# Mutational analysis of a minibinder against a bacterial DUF4145 protein

The surface covered by the binder centred on an exposed, largely hydrophobic strand of the target, a bacterial DUF4145 domain-containing protein, and extended over neighbouring helices and the C-terminal tail. All structures and binding outcomes were computed, not measured.

Target: MTLKCNLEYLIQLDEQHLHGGVILSEWTASIVRDADTAFCSGAYLSAILSAQAAMECHLRYEYGDNGNQKSTGFYELIEQSPLQPKLRKQLHEVRRFRNRWVHVKEPQQDESLLARPEYHEKQLEEFAKFTMIQLRKIIYLEQCI

Starting binder: MVIMDIDKFLKKIEIYPSKKKEEGESGLVVLISSLEALEKLLEIAKENVEKYPFLKPFIPILEKVIEEMKEGPSYYYEKEYEKDGLKIVVYPRL

The predicted pose of the binder on its target:
């Protein structure tokens, strides 16, 4: 877990996915910066949660129903957005991950996760990288130039 | 993944001030990948200013940002023109 390596990873993602110009709401841009900061600091769970919030914010801005809508959830935003099937599946993986790590119901499950901290930290890092890839695919979905 | 038409891109920026007032949304960020992309955007703006007059005050802003980027790389450039909090942000790669 090094700050330099994590920053280089994010730079590579931007180089791979952003080729021209995109339009983001200021709110989305702010959340992306927070997710990137958490990722670079090695705070992988925080990076995952912030990245999901940024994806949700962006999809709502671009494809949300403004006219007669109470808040739509991330599931419905993923389903109604113009996403390729593989990307849609990957975003659902991000969505389902939150339930596993945020809603801890049993102390025995918590103890099992803490028994192998290096293993679980590595799993969080790997999933954070996966999540940051999906974030780039989403915010850079429609480009110009 | 999806290439947006330049007219659609420019129209999204053009209608933003009215949409912001009606919906109370926060500012808008135009994120540009590189100096070369920014130079292309300037060329596009100059070619389309007759059709899209709102571009006129943006042209000198883009020229200034391009000159600042030629002096050295920066992770973020933030320019805000006066109308309705619209921001132009260039995220050059390190």
């Amino acid at each position: 877990m090094t700050l330099k390596c994590n920053l280089e990873y994010l730079i590579q993602l931007d180089e791979q996915h952003l080729h021209g110009g995109v339009i983001l709401s200021e709110w989305t841009a702010s959340i992306v910066r927070d997710a990137d900061t958490a990722f670079c600091s090695g705070a992988y769970l925080s990076a995952i949660l912030s990245a999901q919030a940024a994806m949700e914010c962006h999809l709502r801005y671009e494809y949300g129903d403004n006219g007669n809508q109470k808040s739509t959830g991330f599931y419905e935003l993923i389903e109604q957005s113009p996403l390729q099937p593989k990307l849609r599946k990957q975003l659902h993986e991000v969505r389902r991950f939150r339930n596993r790590w945020v809603h801890v119901k049993e102390p025995q499950q918590d103890e099992s996760l803490l028994a192998r901290p290096e293993y679980h930290e590595k799993q969080l890092e790997e999933f954070a990288k996966f999540t940051m890839i999906q974030l780039r695919k989403i915010i850079y979905l429609e480009q110009c130039i | 993944m999806v290439i947006m038409d330049i007219d659609k891109f420019l129209k999204k920026i053009e209608i933003y001030p009215s949409k912001k007032k009606e919906e109370g949304e926060s500012g808008l960020v135009v994120l540009i990948s590189s100096l070369e992309a920014l130079e292309k955007l300037l060329e596009i703006a100059k070619e389309n200013v007759e059709k899209y007059p709102f571009l006129k005050p943006f042209i000198p802003i883009l020229e200034k940002v391009i000159e600042e980027m030629k002096e050295g790389p920066s992770y973020y450039y933030e320019k805000e023109y006066e109308k309705d909090g619209l921001k132009i942000v260039v995220y050059p790669r390190l």

Each step introduced mutations into the baseline, the best 94-residue binder up to that point, and was compared with it.

## The central strand and its flanks

Step 1 combined S26P, G27A and A37I. Binder Ser26 had grazed target Glu26 and Trp27, Gly27 had hydrogen-bonded to target Glu26, and Ala37 had rested against target Gly20. The variant was a far poorer predicted binder. Pro26 and Ile37 gained contacts, but Ala27 kept only the backbone pairing, and binder Ile6 left target Cys144. Larger or stiffer residues may have strained the fit.

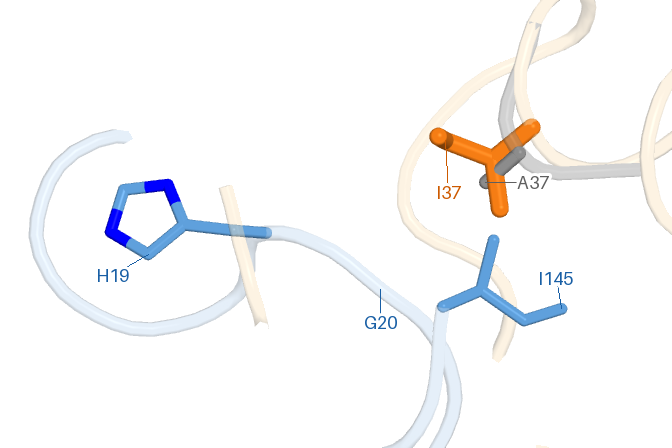
A37I near target His19, Gly20 and Ile145, with the old side chain gray, the new one orange and target residues blue. Only one of the repeated predictions is pictured each time, with dashes for its possible hydrogen bonds; the text counts only contacts that most of the models share.

Step 2 paired S26P with L31Y, at a strand position touching target Val22 and Leu24. Predicted binding was essentially unchanged, and the baseline stood. Tyr31 also reached target Ala29 and Tyr140, while Pro26 met target Trp27, without net benefit.

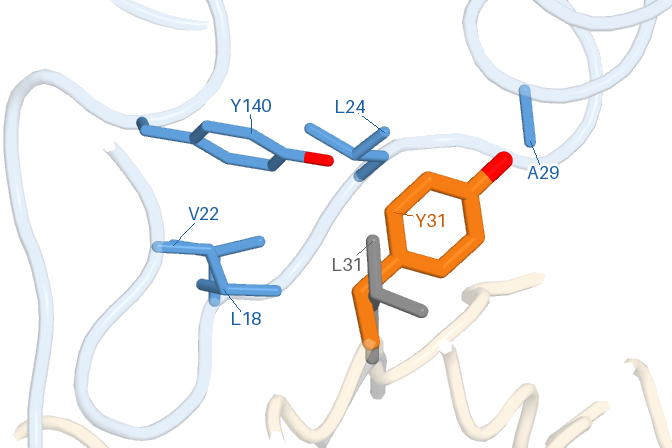
L31Y among target Val22, Leu24, Ala29 and Tyr140.

In step 3, I3T altered a loop residue brushing target Gln143, and I13V shortened a helix residue lying against target Ile23. The design was less likely to bind, by the model. Val13 scarcely reached target Ile23, and binder Val2 lost its backbone bonds to the tail, suggesting looser attachment at both sites.

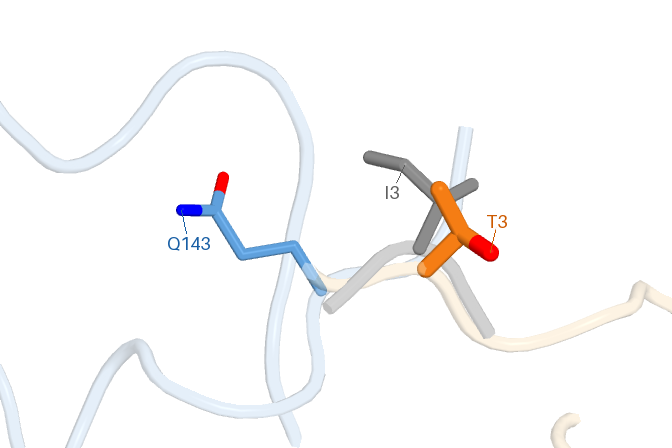
I3T beside target Gln143.

Step 4 combined L31Y, again over target Val22 and Leu24, with Y91P, where tyrosine had made no steady contact. This gave a better predicted binder, which became the baseline. Tyr31 added target Tyr140, Pro91 settled against target Asp14 and Leu18, and binder Pro92 and Leu94 gained contacts. Given step 2, proline may have been the main contributor, by shaping the C-terminal loop.

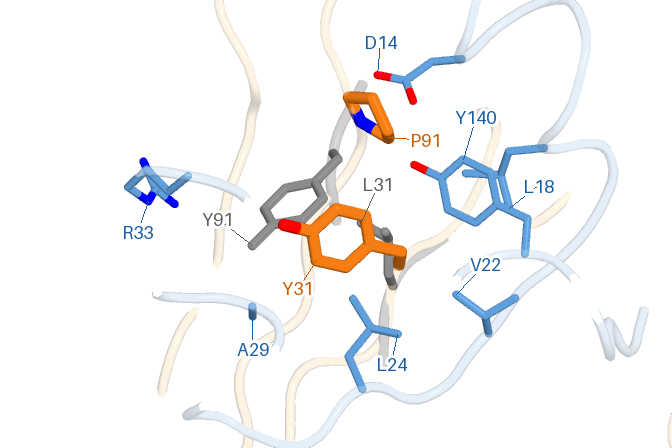
L31Y and Y91P with target Asp14, Leu18, Val22, Leu24 and Tyr140.

## The binder's terminal loops

Step 5 introduced I3M and R93L, replacing residues that lightly touched target Gln143 and target Ile11 and Glu15, respectively. The model rated binding less likely. Met3 reached target Cys144 and Leu93 grazed target Arg33, but binder Val2 and Leu94 each lost a contact, perhaps because both termini shifted.

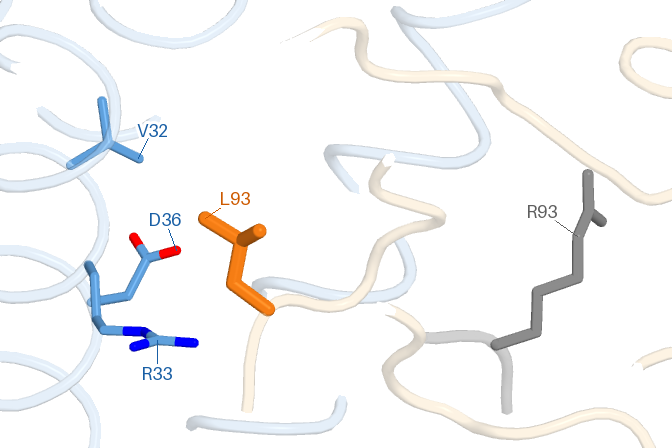
R93L near target Val32, Arg33 and Asp36, with the old binder overlaid on the new pose.

In step 6, E78R replaced a salt-bridge partner of target Arg33, and P91Q replaced the proline against target Asp14 and Leu18. A far poorer predicted binder resulted. Neither new residue held a contact, and binder Pro92 and Leu94 lost theirs. Charge repulsion and a more flexible loop were both plausible causes.

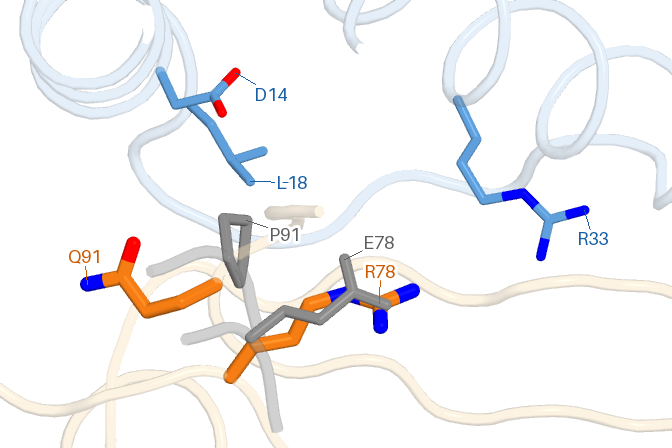
P91Q and E78R with target Asp14, Leu18 and Arg33.

Step 7 tested V2R and I13V. Binder Val2 had paired through its backbone with target Leu141 and Gln143 and touched Glu142, while binder Ile13 had contacted target Ile23. The variant was about as likely to bind, by the model, and was not kept. Arg2 retained the pairing, formed a salt bridge with target Glu142 and bonded to the target Pro82 backbone, possibly offsetting the weaker Val13 contact.

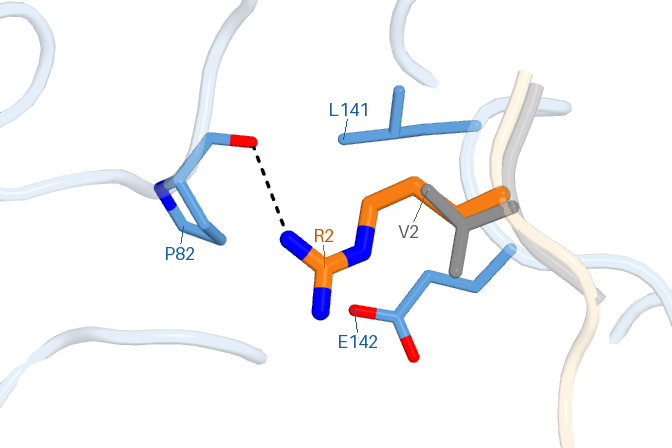
V2R with target Pro82, Leu141 and Glu142.

Step 8 made V2A at the same tail-binding position and G27P at the glycine bonded to target Glu26. The outcome was a poorer predicted binder. Ala2 preserved its contacts, whereas Pro27 kept the backbone pairing but lost the other hydrogen bond. As in step 1, this loop may have needed glycine's flexibility.

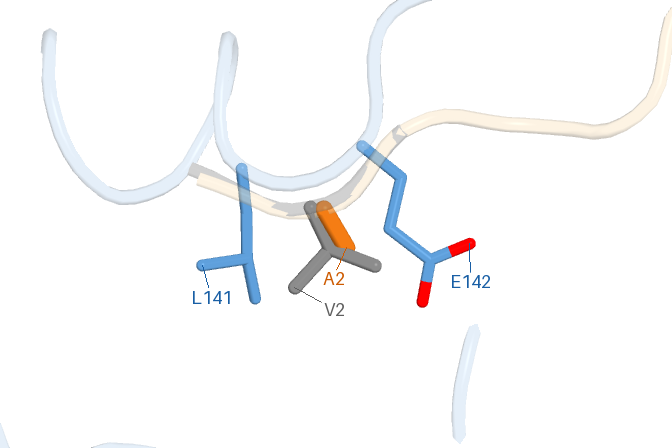
V2A beside target Leu141 and Glu142.

In step 9, K40M and P92I replaced residues lying against target Ile145 and Ile11, respectively. Binding became less likely in the model. Met40 kept its contact, but Ile92 only skimmed target Ile11, suggesting that loop shape mattered more than hydrophobic bulk.

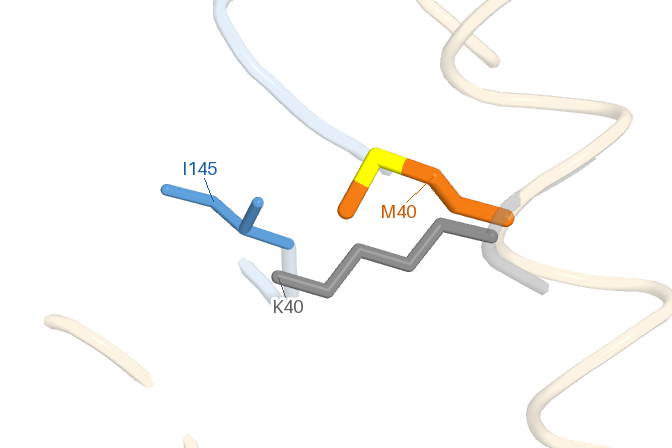
K40M beside target Ile145.

## The area around target Arg33

Step 10 combined V29E, E80W and R93Q. Binder Val29 had paired with the backbone of target Leu24 and touched Ala29; binder Glu80 had no steady contact, and Arg93 only marginal ones. The design was more likely to bind, by the model, and became the baseline. Glu29 formed a salt bridge with target Arg33, which also gained a hydrogen bond from binder Tyr31. Trp80 and Gln93 made little or no contact, so charge pairing was the likeliest explanation.

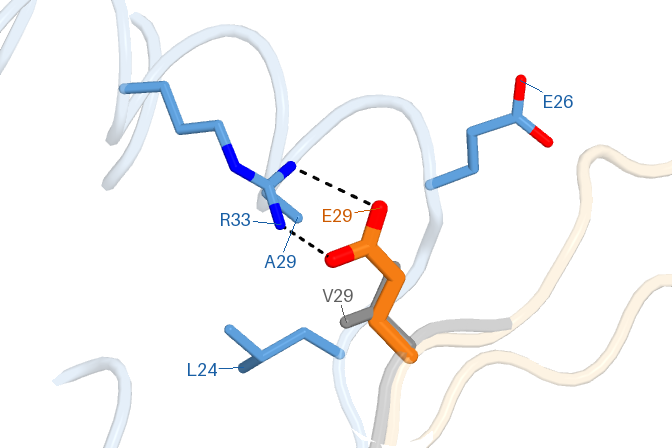
V29E with target Leu24, Glu26, Ala29 and Arg33.

Step 11 applied E29V to that salt-bridging residue, together with Y77L at a position without steady contact. It yielded a poorer predicted binder. The bridge and the binder Tyr31 hydrogen bond both disappeared, supporting a role for Glu29, although Y77L could have contributed.

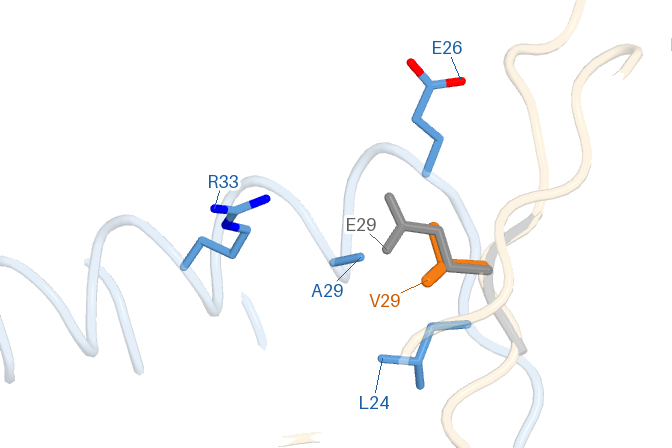
E29V with target Leu24, Glu26, Ala29 and Arg33.

## The target's tail and strand edge

Step 12 paired I3T, at the residue brushing target Gln143, with M4I. Binder Met4 had contacted target Glu142 and bonded to the Gln143 backbone. The variant was far less likely to bind, by the model. Thr3 made no steady contact, Ile4 moved to target Cys144, and binder Met1 and Val2 lost contacts. Branching near the backbone at position 4 may have disturbed the tail pairing.

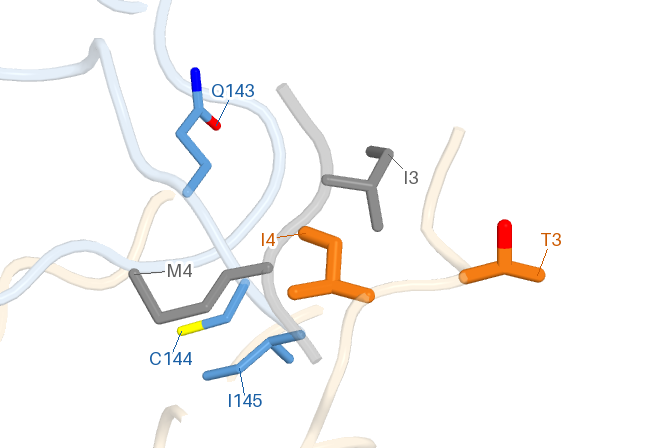
M4I and I3T with target Gln143, Cys144 and Ile145, the old binder overlaid on the new pose.

Step 13 introduced K12H and Y31E. Binder Lys12 had touched target Ile23 and formed a salt bridge with Glu62; binder Tyr31 had engaged target Val22, Leu24 and Arg33. This was a far poorer predicted binder, and the model could not place it reliably. Losing the bridge or putting a charge on the hydrophobic strand could each have been responsible.

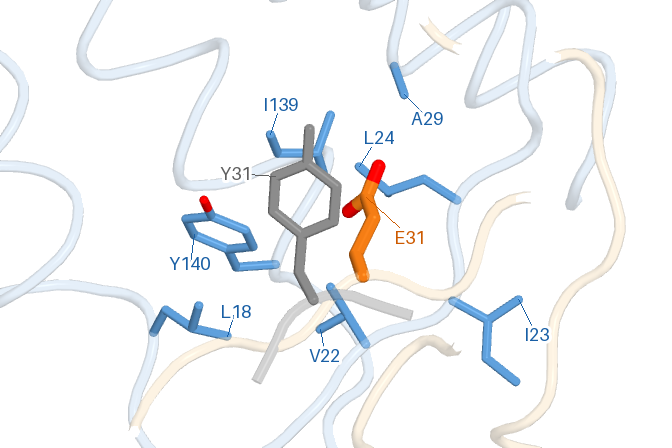
Y31E near target Val22, Leu24 and Tyr140, with the variant overlaid on the earlier pose.

Step 14 combined I3L with M4I, again changing the residues beside target Glu142 and Gln143. The model judged binding less likely. Leu3 made only light contact, Ile4 shifted to target Cys144 and Ile145, and the same backbone bonds were lost as in step 12. The recurrence implicated M4I, and the smaller penalty suggested that leucine suited position 3 better than threonine.

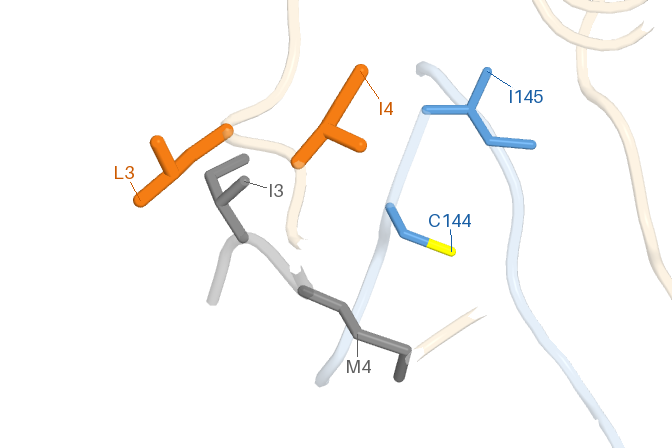
M4I and I3L with target Cys144 and Ile145, the old binder overlaid on the new pose.

## The binder's first helix and surrounding loops

Step 15 comprised Y16M, E78K and P92N. Binder Tyr16 had no steady contact, Glu78 had paired with target Arg33, and Pro92 had touched target Ile11. The result was a poorer predicted binder. Asn92 kept its contact and bonded to target Asp14, but Met16 and Lys78 held none, and binder Tyr31 and Tyr76 lost hydrogen bonds. As in step 6, a positive charge near target Arg33 was probably unfavourable.

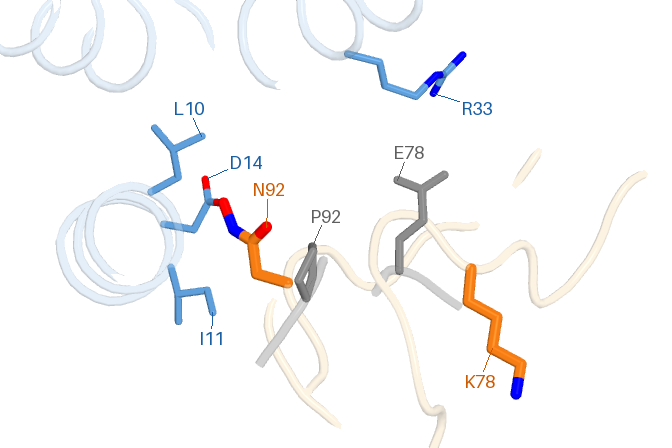
P92N and E78K with target Ile11, Asp14 and Arg33.

In step 16, F9T replaced a ring contacting target Val22, Ile23 and Cys144, and A37E replaced an alanine grazing target Gly20 and Ile145. By the model, binding was far less likely, and no dependable pose emerged. Threonine may have left a cavity, or glutamate may have crowded a nonpolar site.

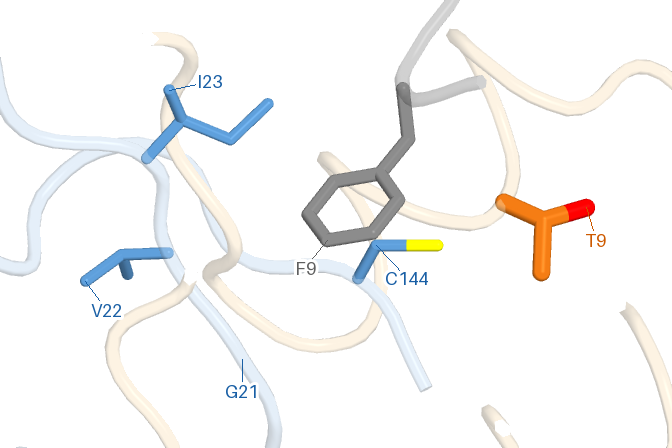
F9T near target Gly21, Val22, Ile23 and Cys144, with the variant overlaid on the earlier pose.

Step 17 tested M1K and S33K. Binder Met1 had touched target Gln143, while Ser33 had contacted target Leu18 and bonded to the backbone of His19 and Gly20. The variant was a far poorer predicted binder, with an uncertain placement. Lysine probably could not reproduce serine's short-range bonds, though M1K was not excluded.

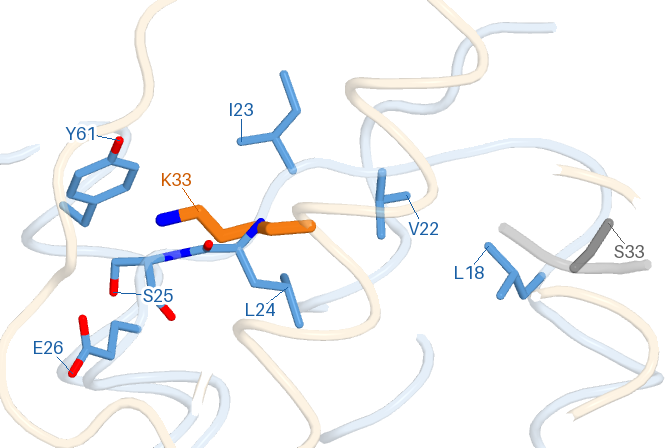
S33K near target Leu18, Val22 and Leu24, with the variant overlaid on the earlier pose.

Step 18 made Y16M and P17L, at two helix positions lacking steady target contact. The design was a better predicted binder and became the baseline. Met16 now lay against target Ile23 and Tyr61, while Leu17 stayed off the interface and binder Lys8 lost its salt bridge to target Glu142. Since Met16 had made no steady contact in step 15, removing proline may have regularized the helix and positioned it.

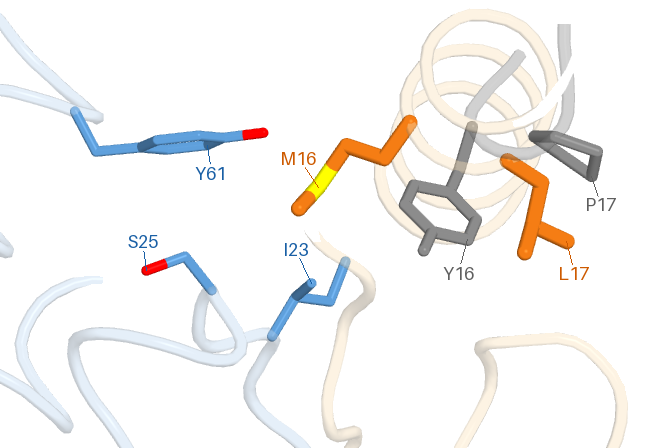
Y16M and P17L with target Ile23, Ser25 and Tyr61.

Step 19 paired F9V with Q93L. Binder Phe9 had spanned target Gly21, Val22, Ile23 and Cys144, and Gln93 had skimmed target Ile11. The variant was far less likely to bind, by the model. Leu93 still made only light contact, but Val9 reached just target Ile23 and Cys144, and binder Ile6, Lys12 and Met16 lost contacts. The large ring probably seated the whole helix.

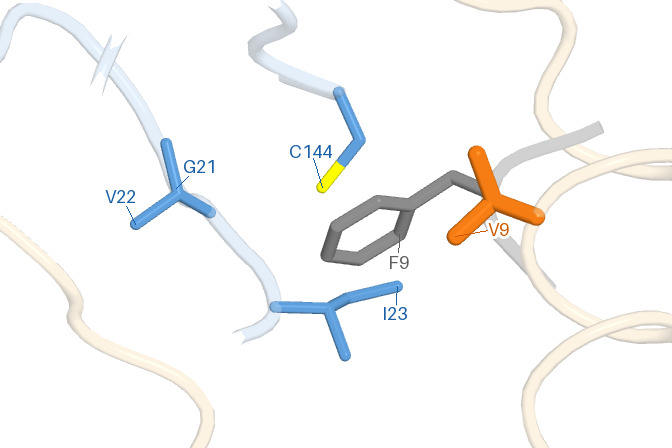
F9V with target Gly21, Val22, Ile23 and Cys144.

## The interface as a whole

The best design came from step 18 and carried Y16M, P17L, V29E, L31Y, E80W, Y91P and R93Q. It was a far better predicted binder than the starting design, with a confidently modelled interface.

Final binder: MVIMDIDKFLKKIEIMLSKKKEEGESGLEVYISSLEALEKLLEIAKENVEKYPFLKPFIPILEKVIEEMKEGPSYYYEKWYEKDGLKIVVPPQL

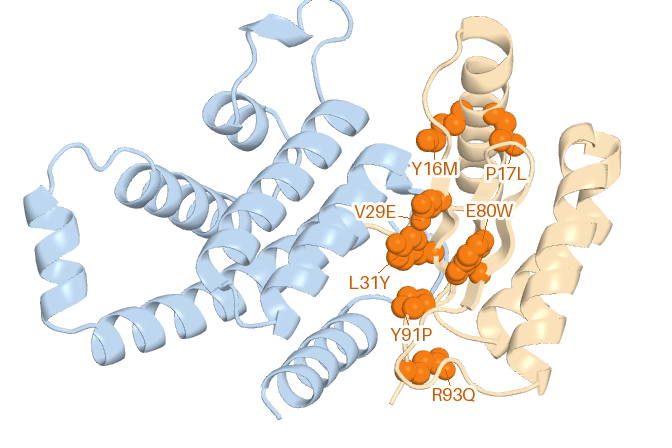
The final complex, with the target pale blue, the binder pale orange and side chains differing from the start as orange spheres.

The predictions favoured backbone pairing along the target strand, with binder Gly27 and Ser33 at either end and tyrosine or leucine at binder position 31. Target Ile23 was best covered by binder Phe9, Ile13 and Met16, with Lys12 reaching target Glu62. Target Arg33 favoured acidic partners at binder positions 29 and 78. The target's tail suited backbone bonds from binder positions 2 and 4, with methionine at 4, while prolines at binder positions 91 and 92 suited target Leu18 and Ile11.

Although mutations were never tested singly, the predictions argued against shrinking binder Phe9, replacing Gly27, enlarging Ser33 or Ala37, or placing isoleucine at binder position 4, an acid at 31 or a positive charge at 78.